Mutations in an antibody Fv designed against a CXXX repeat peptide modification system protein

The target is the CXXX repeat peptide modification system protein from Lachnospiraceae.

Target sequence: MKQINLKSISVEESKEVEKIYEDLNTSKVLFKLLATSDKEYIRNELLYCDIKKDYEIAQKKYSNWWSDIVERYGLDKSKQQEYVVDFNSHVIFKFQE

Starting Fv, with heavy (HC) and light (LC) chains each numbered sequentially: VH: QVQLVQSGAEVKKPGSSVKVSCKASGYSFTKSLLHWVRQAPGQGLEWMGWIYARGSITQYNEKFKGRVTITADKSTSTAYMELSSLRSEDTAVYYCARLQIGFDYWGQGTTVTVSS VL: DIQMTQSPSSLSASVGDRVTITCKASQNVGDWLAWYQQKPGKAPKSLISSASPYHSGVPSRFSGSGSGTDFTLTISSLQPEDFATYFCQQYYGFPVTFGQGTKVEIK

The two are predicted to dock like this:
Amino acid sequence: MKQINLKSISVEESKEVEKIYEDLNTSKVLFKLLATSDKEYIRNELLYCDIKKDYEIAQKKYSNWWSDIVERYGLDKSKQQEYVVDFNSHVIFKFQE
Amino acid sequence: QVQLVQSGAEVKKPGSSVKVSCKASGYSFTKSLLHWVRQAPGQGLEWMGWIYARGSITQYNEKFKGRVTITADKSTSTAYMELSSLRSEDTAVYYCARLQIGFDYWGQGTTVTVSS
Amino acid sequence: DIQMTQSPSSLSASVGDRVTITCKASQNVGDWLAWYQQKPGKAPKSLISSASPYHSGVPSRFSGSGSGTDFTLTISSLQPEDFATYFCQQYYGFPVTFGQGTKVEIK
Repeated sequence: MKQINLKSISVEESKEVEKIYEDLNTSKVLFKLLATSDKEYIRNELLYCDIKKDYEIAQKKYSNWWSDIVERYGLDKSKQQEYVVDFNSHVIFKFQE
Repeated sequence: QVQLVQSGAEVKKPGSSVKVSCKASGYSFTKSLLHWVRQAPGQGLEWMGWIYARGSITQYNEKFKGRVTITADKSTSTAYMELSSLRSEDTAVYYCARLQIGFDYWGQGTTVTVSS
Repeated sequence: DIQMTQSPSSLSASVGDRVTITCKASQNVGDWLAWYQQKPGKAPKSLISSASPYHSGVPSRFSGSGSGTDFTLTISSLQPEDFATYFCQQYYGFPVTFGQGTKVEIK
């Protein structure tokens, strides 16, 4: 797939969202692995609720980060869901359609 | 910075047990899964199980038939894998790993040699 | 158990070559697949998941594609440091399973 580079961001901005994204993936993996465990009591415990809260917090931070970045750099908010951060180059890009 | 530091190499006799430690730092030990994976010489990777330390919740690969026990000490951020009734085919490098969709971190590995 | 079958088991290639490694799951695993690189005597290193191709410290010449049962790791221009064994791994179901590996060797 070809990438279309849109904006360079600061190292600080890139590291901030990388951490938020890591937290999202942590909760996503936990949900998946715990939900598909053969130990049904795991799915019904208060622990599962705590993991869901962590996921929701990370989702909110991620949404807020993108809202801030789209405004800061004058990007098209209606296409926000198409934007991706390259954590190596610190660039916002999208895939060519 | 995420680090997973494992205990040193071990030589064991058949029928004995081994307990490998894995000390975690640089992330919230209780908020992610820690996996144990082994690799016999010249072979692929074999998943042994995971622990979610927050609730001391474990899942094991049934191929080990209850010979594996994974535990954690939250106060020291350390996980342990104990493999009992050792056989020569248990000779392998044992890894702990935090596996999180692109944010994976592996311990350095612990060589366990089972020989008479 | 969900079996992960890699192709080829080994390949020989030259620096600059485009290398493609495939991984087939015995059942639909959605996007719950990851790729690892391993050099002799070292722990595996995370490369790509089909959900997140953009890890810190992973060169852009590595790309992953596919979903469901058929997945591909591509190295667009092979470099000297890329000669290693590559594994796919599914974490859709239990037990977690790995492909048998694909050894990429210098031609």

All structures and binding effects described here are computed predictions, not measurements.

(1) HC Y52->F + LC Y92->F + LC F94->M makes predicted binding much weaker. In the starting design, HC Y52 in CDR-H2 lies against target L30, L47 and I51, while LC Y92 and LC F94 in CDR-L3 meet target K32 and S37, respectively. The mutations are conservative, removing two hydroxyls and one ring, but the mutant cannot be placed reliably, so the cause is unresolved. The starting design remains the parent.

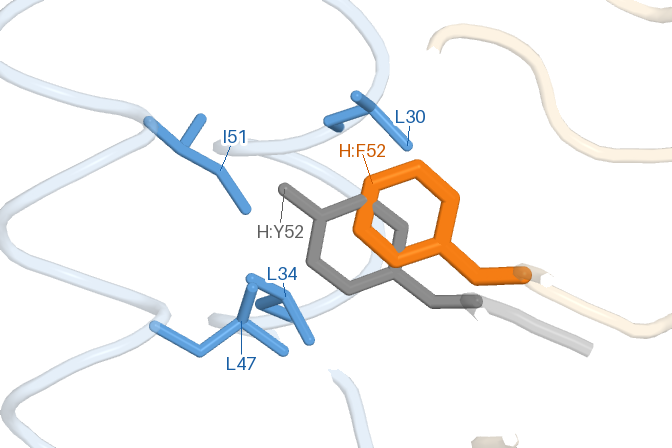
HC Y52->F beside target L30, L34, L47 and I51, with the old side chain gray, the new one orange and target residues blue. These views use one predicted model apiece and draw its polar contacts as dashes; only those that persist from model to model count as bonds in the text.

(2) LC W32->L + LC Y54->L is expected to hurt binding and is not kept. LC W32 in CDR-L1 covers target K28, V29 and K32, and LC Y54 in CDR-L2 rests on target V84, F93 and F95. Leucine may be too small to replace these broad rings, although no dependable model of the mutant complex supports this.

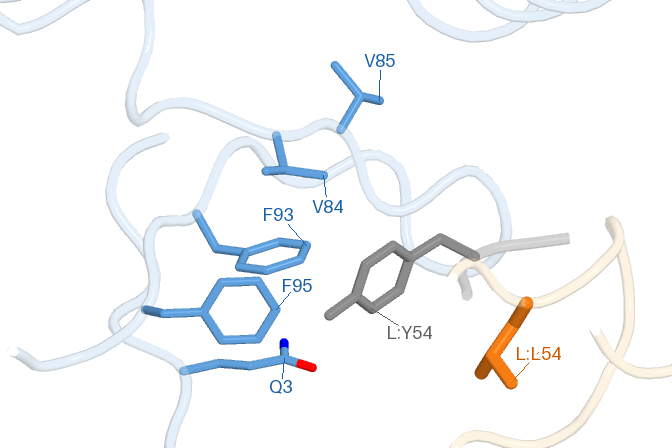
LC Y54->L, laid onto the parent's pose, near target V84, F93 and F95.

(3) With HC F103->L + LC W32->F + LC Y54->F, predicted affinity is lower, and the parent stands. HC F103 in CDR-H3 originally contacts target E18, Y21 and E22. Both LC positions stay aromatic, but all three side chains shrink. The mutant's placement is uncertain, and no single mutation can be blamed.

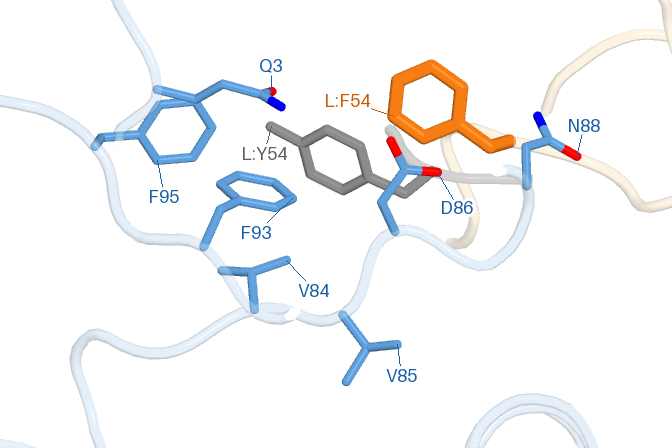
LC Y54->F with target V84, N88, F93 and F95.

(4) HC S32->R + HC Q100->E + LC Y91->H leaves predicted binding about the same. HC R32 gains a salt bridge to target D23 and a hydrogen bond to target T26, and the LC H91 backbone bonds to target K32. HC E100 still bonds to target T26 but brings a negative charge near target E22, which may cancel the gains. The parent is unchanged.

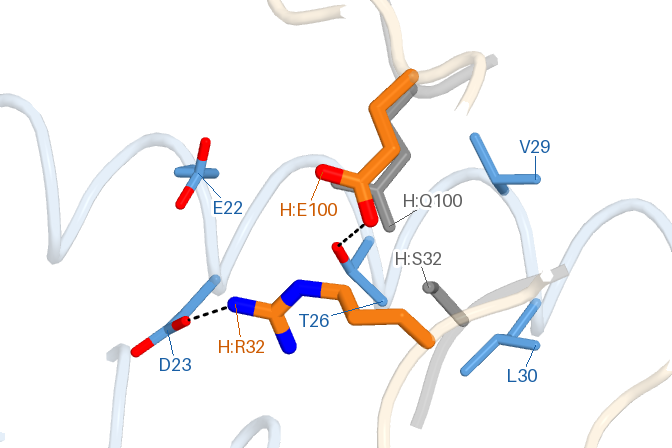
HC Q100->E + HC S32->R near target E22, D23 and T26.

(5) Predicted binding is stronger with HC Q100->N + HC I101->T + LC S52->D, which becomes the parent. In CDR-H3, the shorter HC N100 keeps the hydrogen bond to target T26 and adds one to the backbone of target E22, suggesting that a compact, neutral amide suits this helix. HC T101 stays against target N25 but loses the backbone bond to it and the contact with target V29. LC D52 bonds to target Y21, as serine did. Elsewhere, CDR-H2 gains contacts with target Y41 and I42. The individual contributions are not separated.

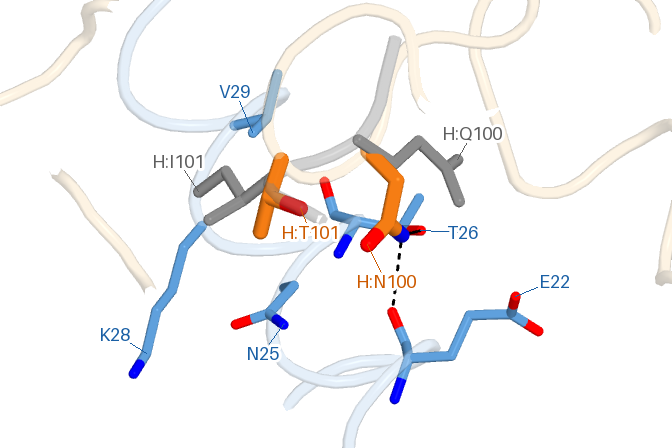
HC Q100->N + HC I101->T with target E22, N25, T26 and V29.

(6) HC I57->T + LC H55->M + LC Y91->M is predicted to be damaging and is discarded. LC H55 contacts target Y21 and F87 and hydrogen-bonds to the target V85 backbone, whereas methionine finds no lasting contact. HC N100 also loses its hydrogen bonds. These losses plausibly matter, since HC T57 still meets target Y41 and LC position 91 only grazes the target in either form.

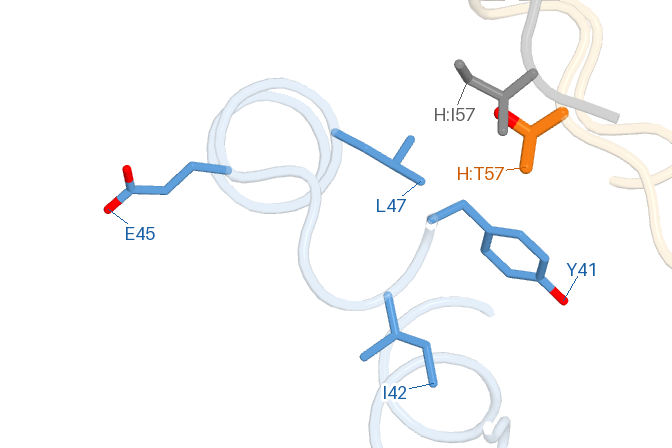
HC I57->T near target Y41, I42, E45 and L47.

(7) HC Y27->D + HC R98->I + HC L99->F lowers predicted affinity and is not kept. Isoleucine cannot replace the salt bridge from HC R98 to target E22, and the bulkier HC F99 only brushes target V29, where leucine sat closely. HC position 27 has no stable contact either way. New contacts elsewhere in CDR-H3 apparently do not compensate.

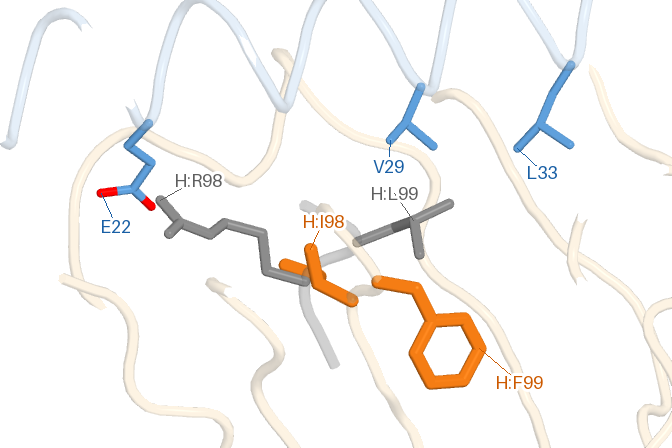
HC R98->I + HC L99->F with target E22, V29 and L33.

(8) For HC L33->T + HC N100->Q + LC D52->S, predicted binding is weaker, so the parent stays. Two mutations reverse changes from mutant 5: HC Q100 bonds to target E22 and T26 but lacks the bond to the target backbone, and LC S52 loses the bond to target Y21. In CDR-H1, HC T33 contacts target L33, whereas leucine met target L30. This accompanying change prevents a clean test of the reversions.

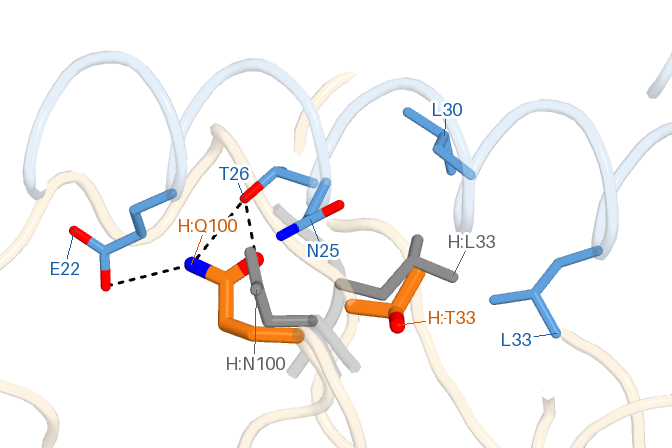
HC L33->T + HC N100->Q near target E22, T26, L30 and L33.

(9) LC Y54->T + LC Y92->Q is expected to hurt and is dropped. LC Y54 lies against target F95 and LC Y92 against target T36. Threonine makes no persistent contact, and glutamine only skims target K32 and T36, suggesting that smaller polar groups cannot cover the surfaces the rings reach.

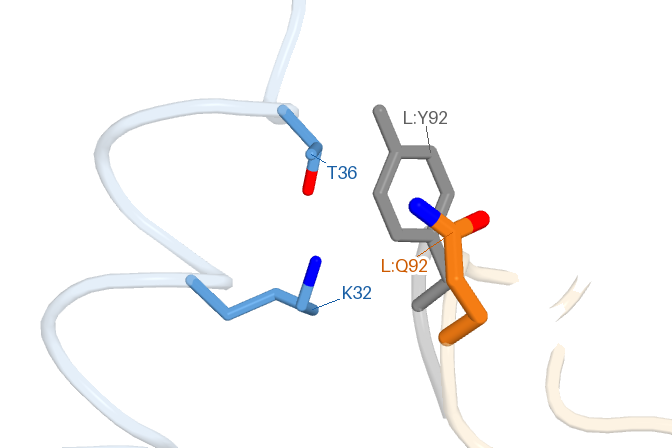
LC Y92->Q beside target K32 and T36.

(10) Predicted affinity is far lower for HC R98->A + LC W32->F, and the parent is retained. Alanine removes the charge that pairs with target E22, while phenylalanine offers a smaller ring to target K28, V29 and K32. Two anchors may be weakened together, but the mutant has no reliable binding geometry to inspect.

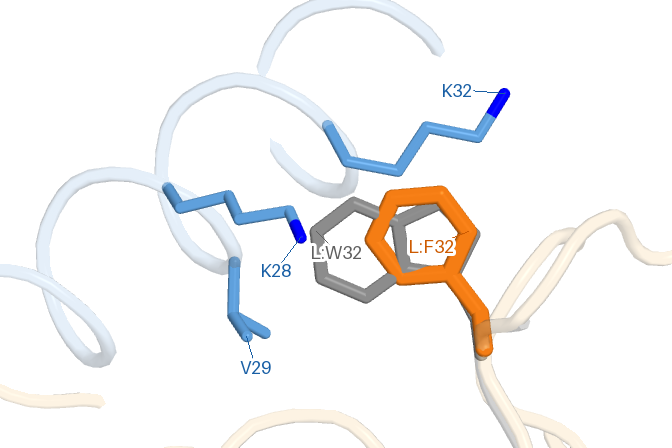
LC W32->F with target K28, V29 and K32.

(11) HC G55->Y + LC G93->S + LC V96->S is predicted to be advantageous and is carried forward. Where glycine made no stable contact, HC Y55 reaches from CDR-H2 to hydrogen-bond with target D50, a natural pairing of hydroxyl and carboxylate. HC N100 also gains a bond to target N25. Neither new serine steadily engages the target, so tyrosine is the most direct explanation, although the serines could act by shaping CDR-L3.

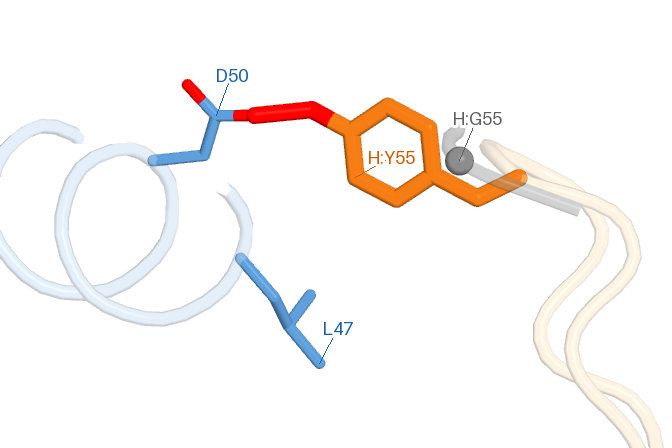
HC G55->Y near target L47 and D50.

(12) HC S32->I + HC I57->L gives higher predicted affinity and becomes the parent. HC I32 settles against target E22 and T26, where serine hardly reached T26. HC L57 extends a contact with target Y41 to include target I42, E45 and L46. Better nonpolar packing at one or both positions probably outweighs the losses, which include a salt bridge from HC K31 to target D23. LC Y54 meanwhile shifts from target F95 to target Y21 and V84.

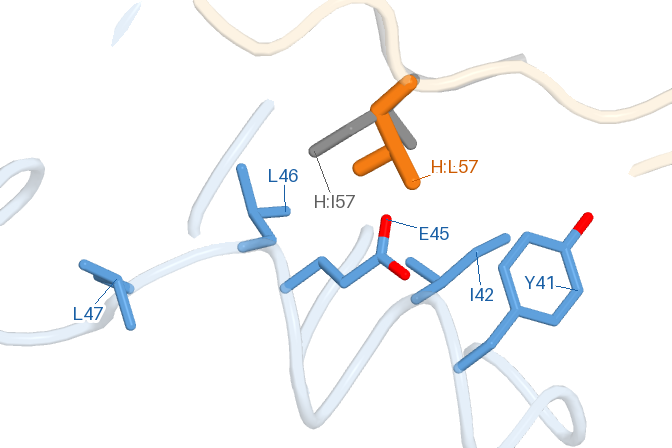
HC I57->L with target Y41, I42, E45 and L46.

(13) LC S56->T + LC Y92->W is predicted to be tolerated, with no clear gain, and is not adopted. LC W92 keeps the backbone bond to target K32 and the contact with target T36, and its larger ring also leans on that lysine. LC T56 loses the hydrogen bond to target N88, so the effects may offset each other.

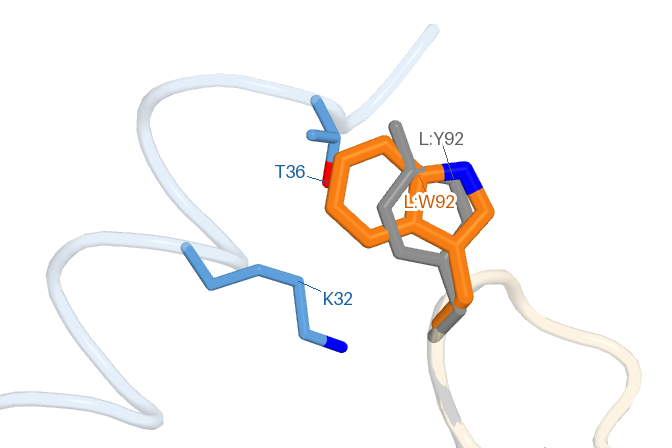
LC Y92->W beside target K32 and T36.

(14) With HC Y55->Q + LC W32->L, predicted binding is weaker, and the parent stands. HC Q55 still touches target L46 but lacks the bond to target D50. LC L32 retains target K32 while releasing target K28 and V29, and the LC Y91 backbone bond to target K32 disappears. Both aromatic residues seem to supply reach that their replacements lack.

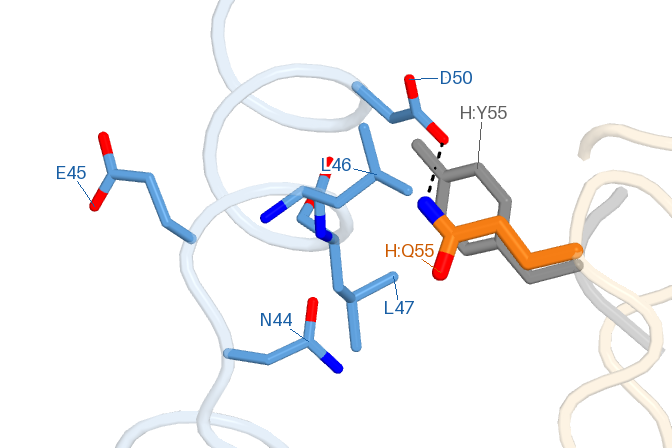
HC Y55->Q near target L46, L47 and D50.

(15) HC L33->Y + HC L57->I + LC Y54->D is predicted to be severely damaging and is discarded. HC I57 retreats to target Y41 alone, and HC Y52 and HC Y55 both lose target L46. HC Y33 touches target L30 and L33, but its bulk may displace CDR-H2. LC D54 leaves target Y21 and V84 and sets a charge against the nonpolar target F95, probably a poor match.

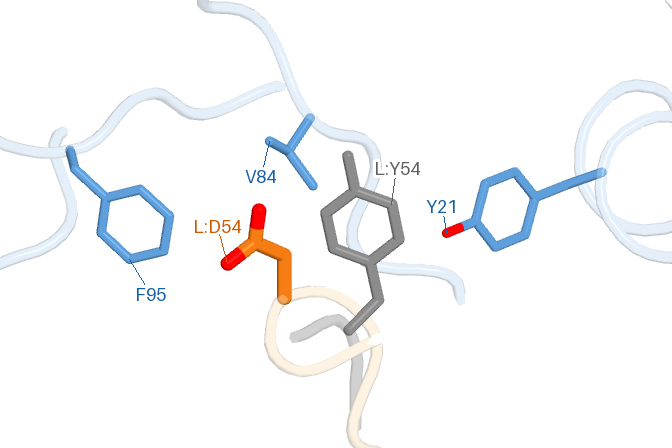
LC Y54->D with target Y21, V84 and F95.

(16) HC T101->K + LC S56->N leaves predicted affinity essentially unchanged and is not adopted. HC K101 makes only glancing contact with target Y21 and N25, LC N56 loses the hydrogen bond to target N88, and LC D52 loses its bond to target Y21. The contacts do not explain why this costs so little.

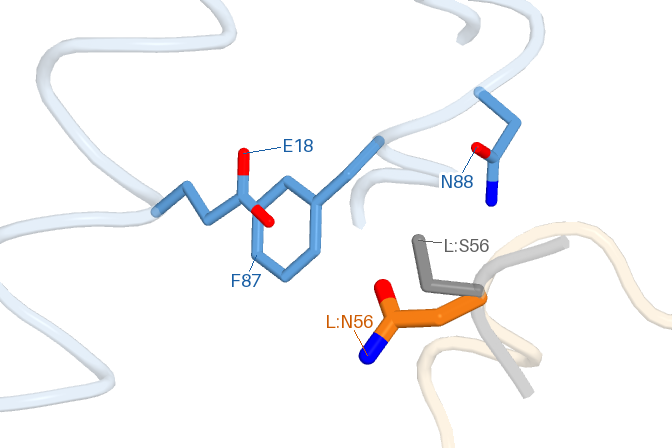
LC S56->N near target E18, F87 and N88.

The best design is mutant 12, whose predicted binding is much stronger than that of the starting Fv and whose interface is modelled with confidence. It carries HC S32->I + HC G55->Y + HC I57->L + HC Q100->N + HC I101->T + LC S52->D + LC G93->S + LC V96->S.

Final sequence: VH: QVQLVQSGAEVKKPGSSVKVSCKASGYSFTKILLHWVRQAPGQGLEWMGWIYARYSLTQYNEKFKGRVTITADKSTSTAYMELSSLRSEDTAVYYCARLNTGFDYWGQGTTVTVSS VL: DIQMTQSPSSLSASVGDRVTITCKASQNVGDWLAWYQQKPGKAPKSLISSADPYHSGVPSRFSGSGSGTDFTLTISSLQPEDFATYFCQQYYSFPSTFGQGTKVEIK

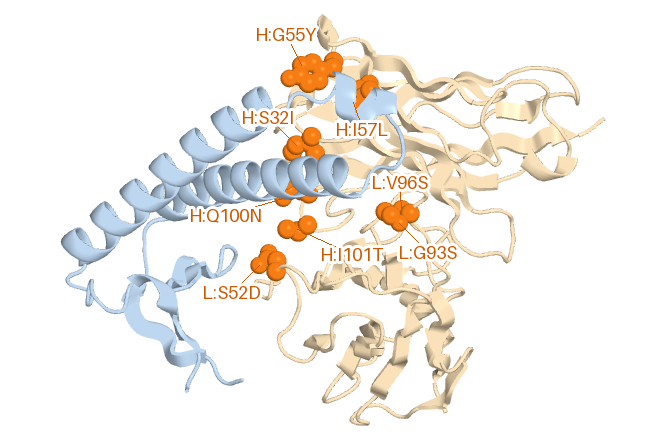
The final complex, with the target pale blue, the binder pale orange and side chains that differ from the start as orange spheres.

The predictions favor a binder that combines close packing on the target's helices with well-placed polar groups, although every preference is inferred from combined mutations. Around target E22 and T26, they favor a positive charge at HC 98, a short neutral amide at HC 100 and a branched nonpolar residue at HC 32. Leucines at HC 99 and HC 33 suit target V29 and L30. From target Y41 to D50, they favor leucine at HC 57 and a hydrogen-bonding tyrosine at HC 55. Large aromatics are preferred on the LC: tryptophan at LC 32 across target K28, V29 and K32, tyrosine at LC 54 near target Y21 and V84, and tyrosine or tryptophan at LC 92 by target T36.

HC 101 and LC 56 appear more permissive. The predictions argue against shrinking the LC aromatics, removing the HC R98 charge or replacing HC L33, and suggest caution with acidic side chains beside target E22 or the nonpolar patch at target V84 and F95.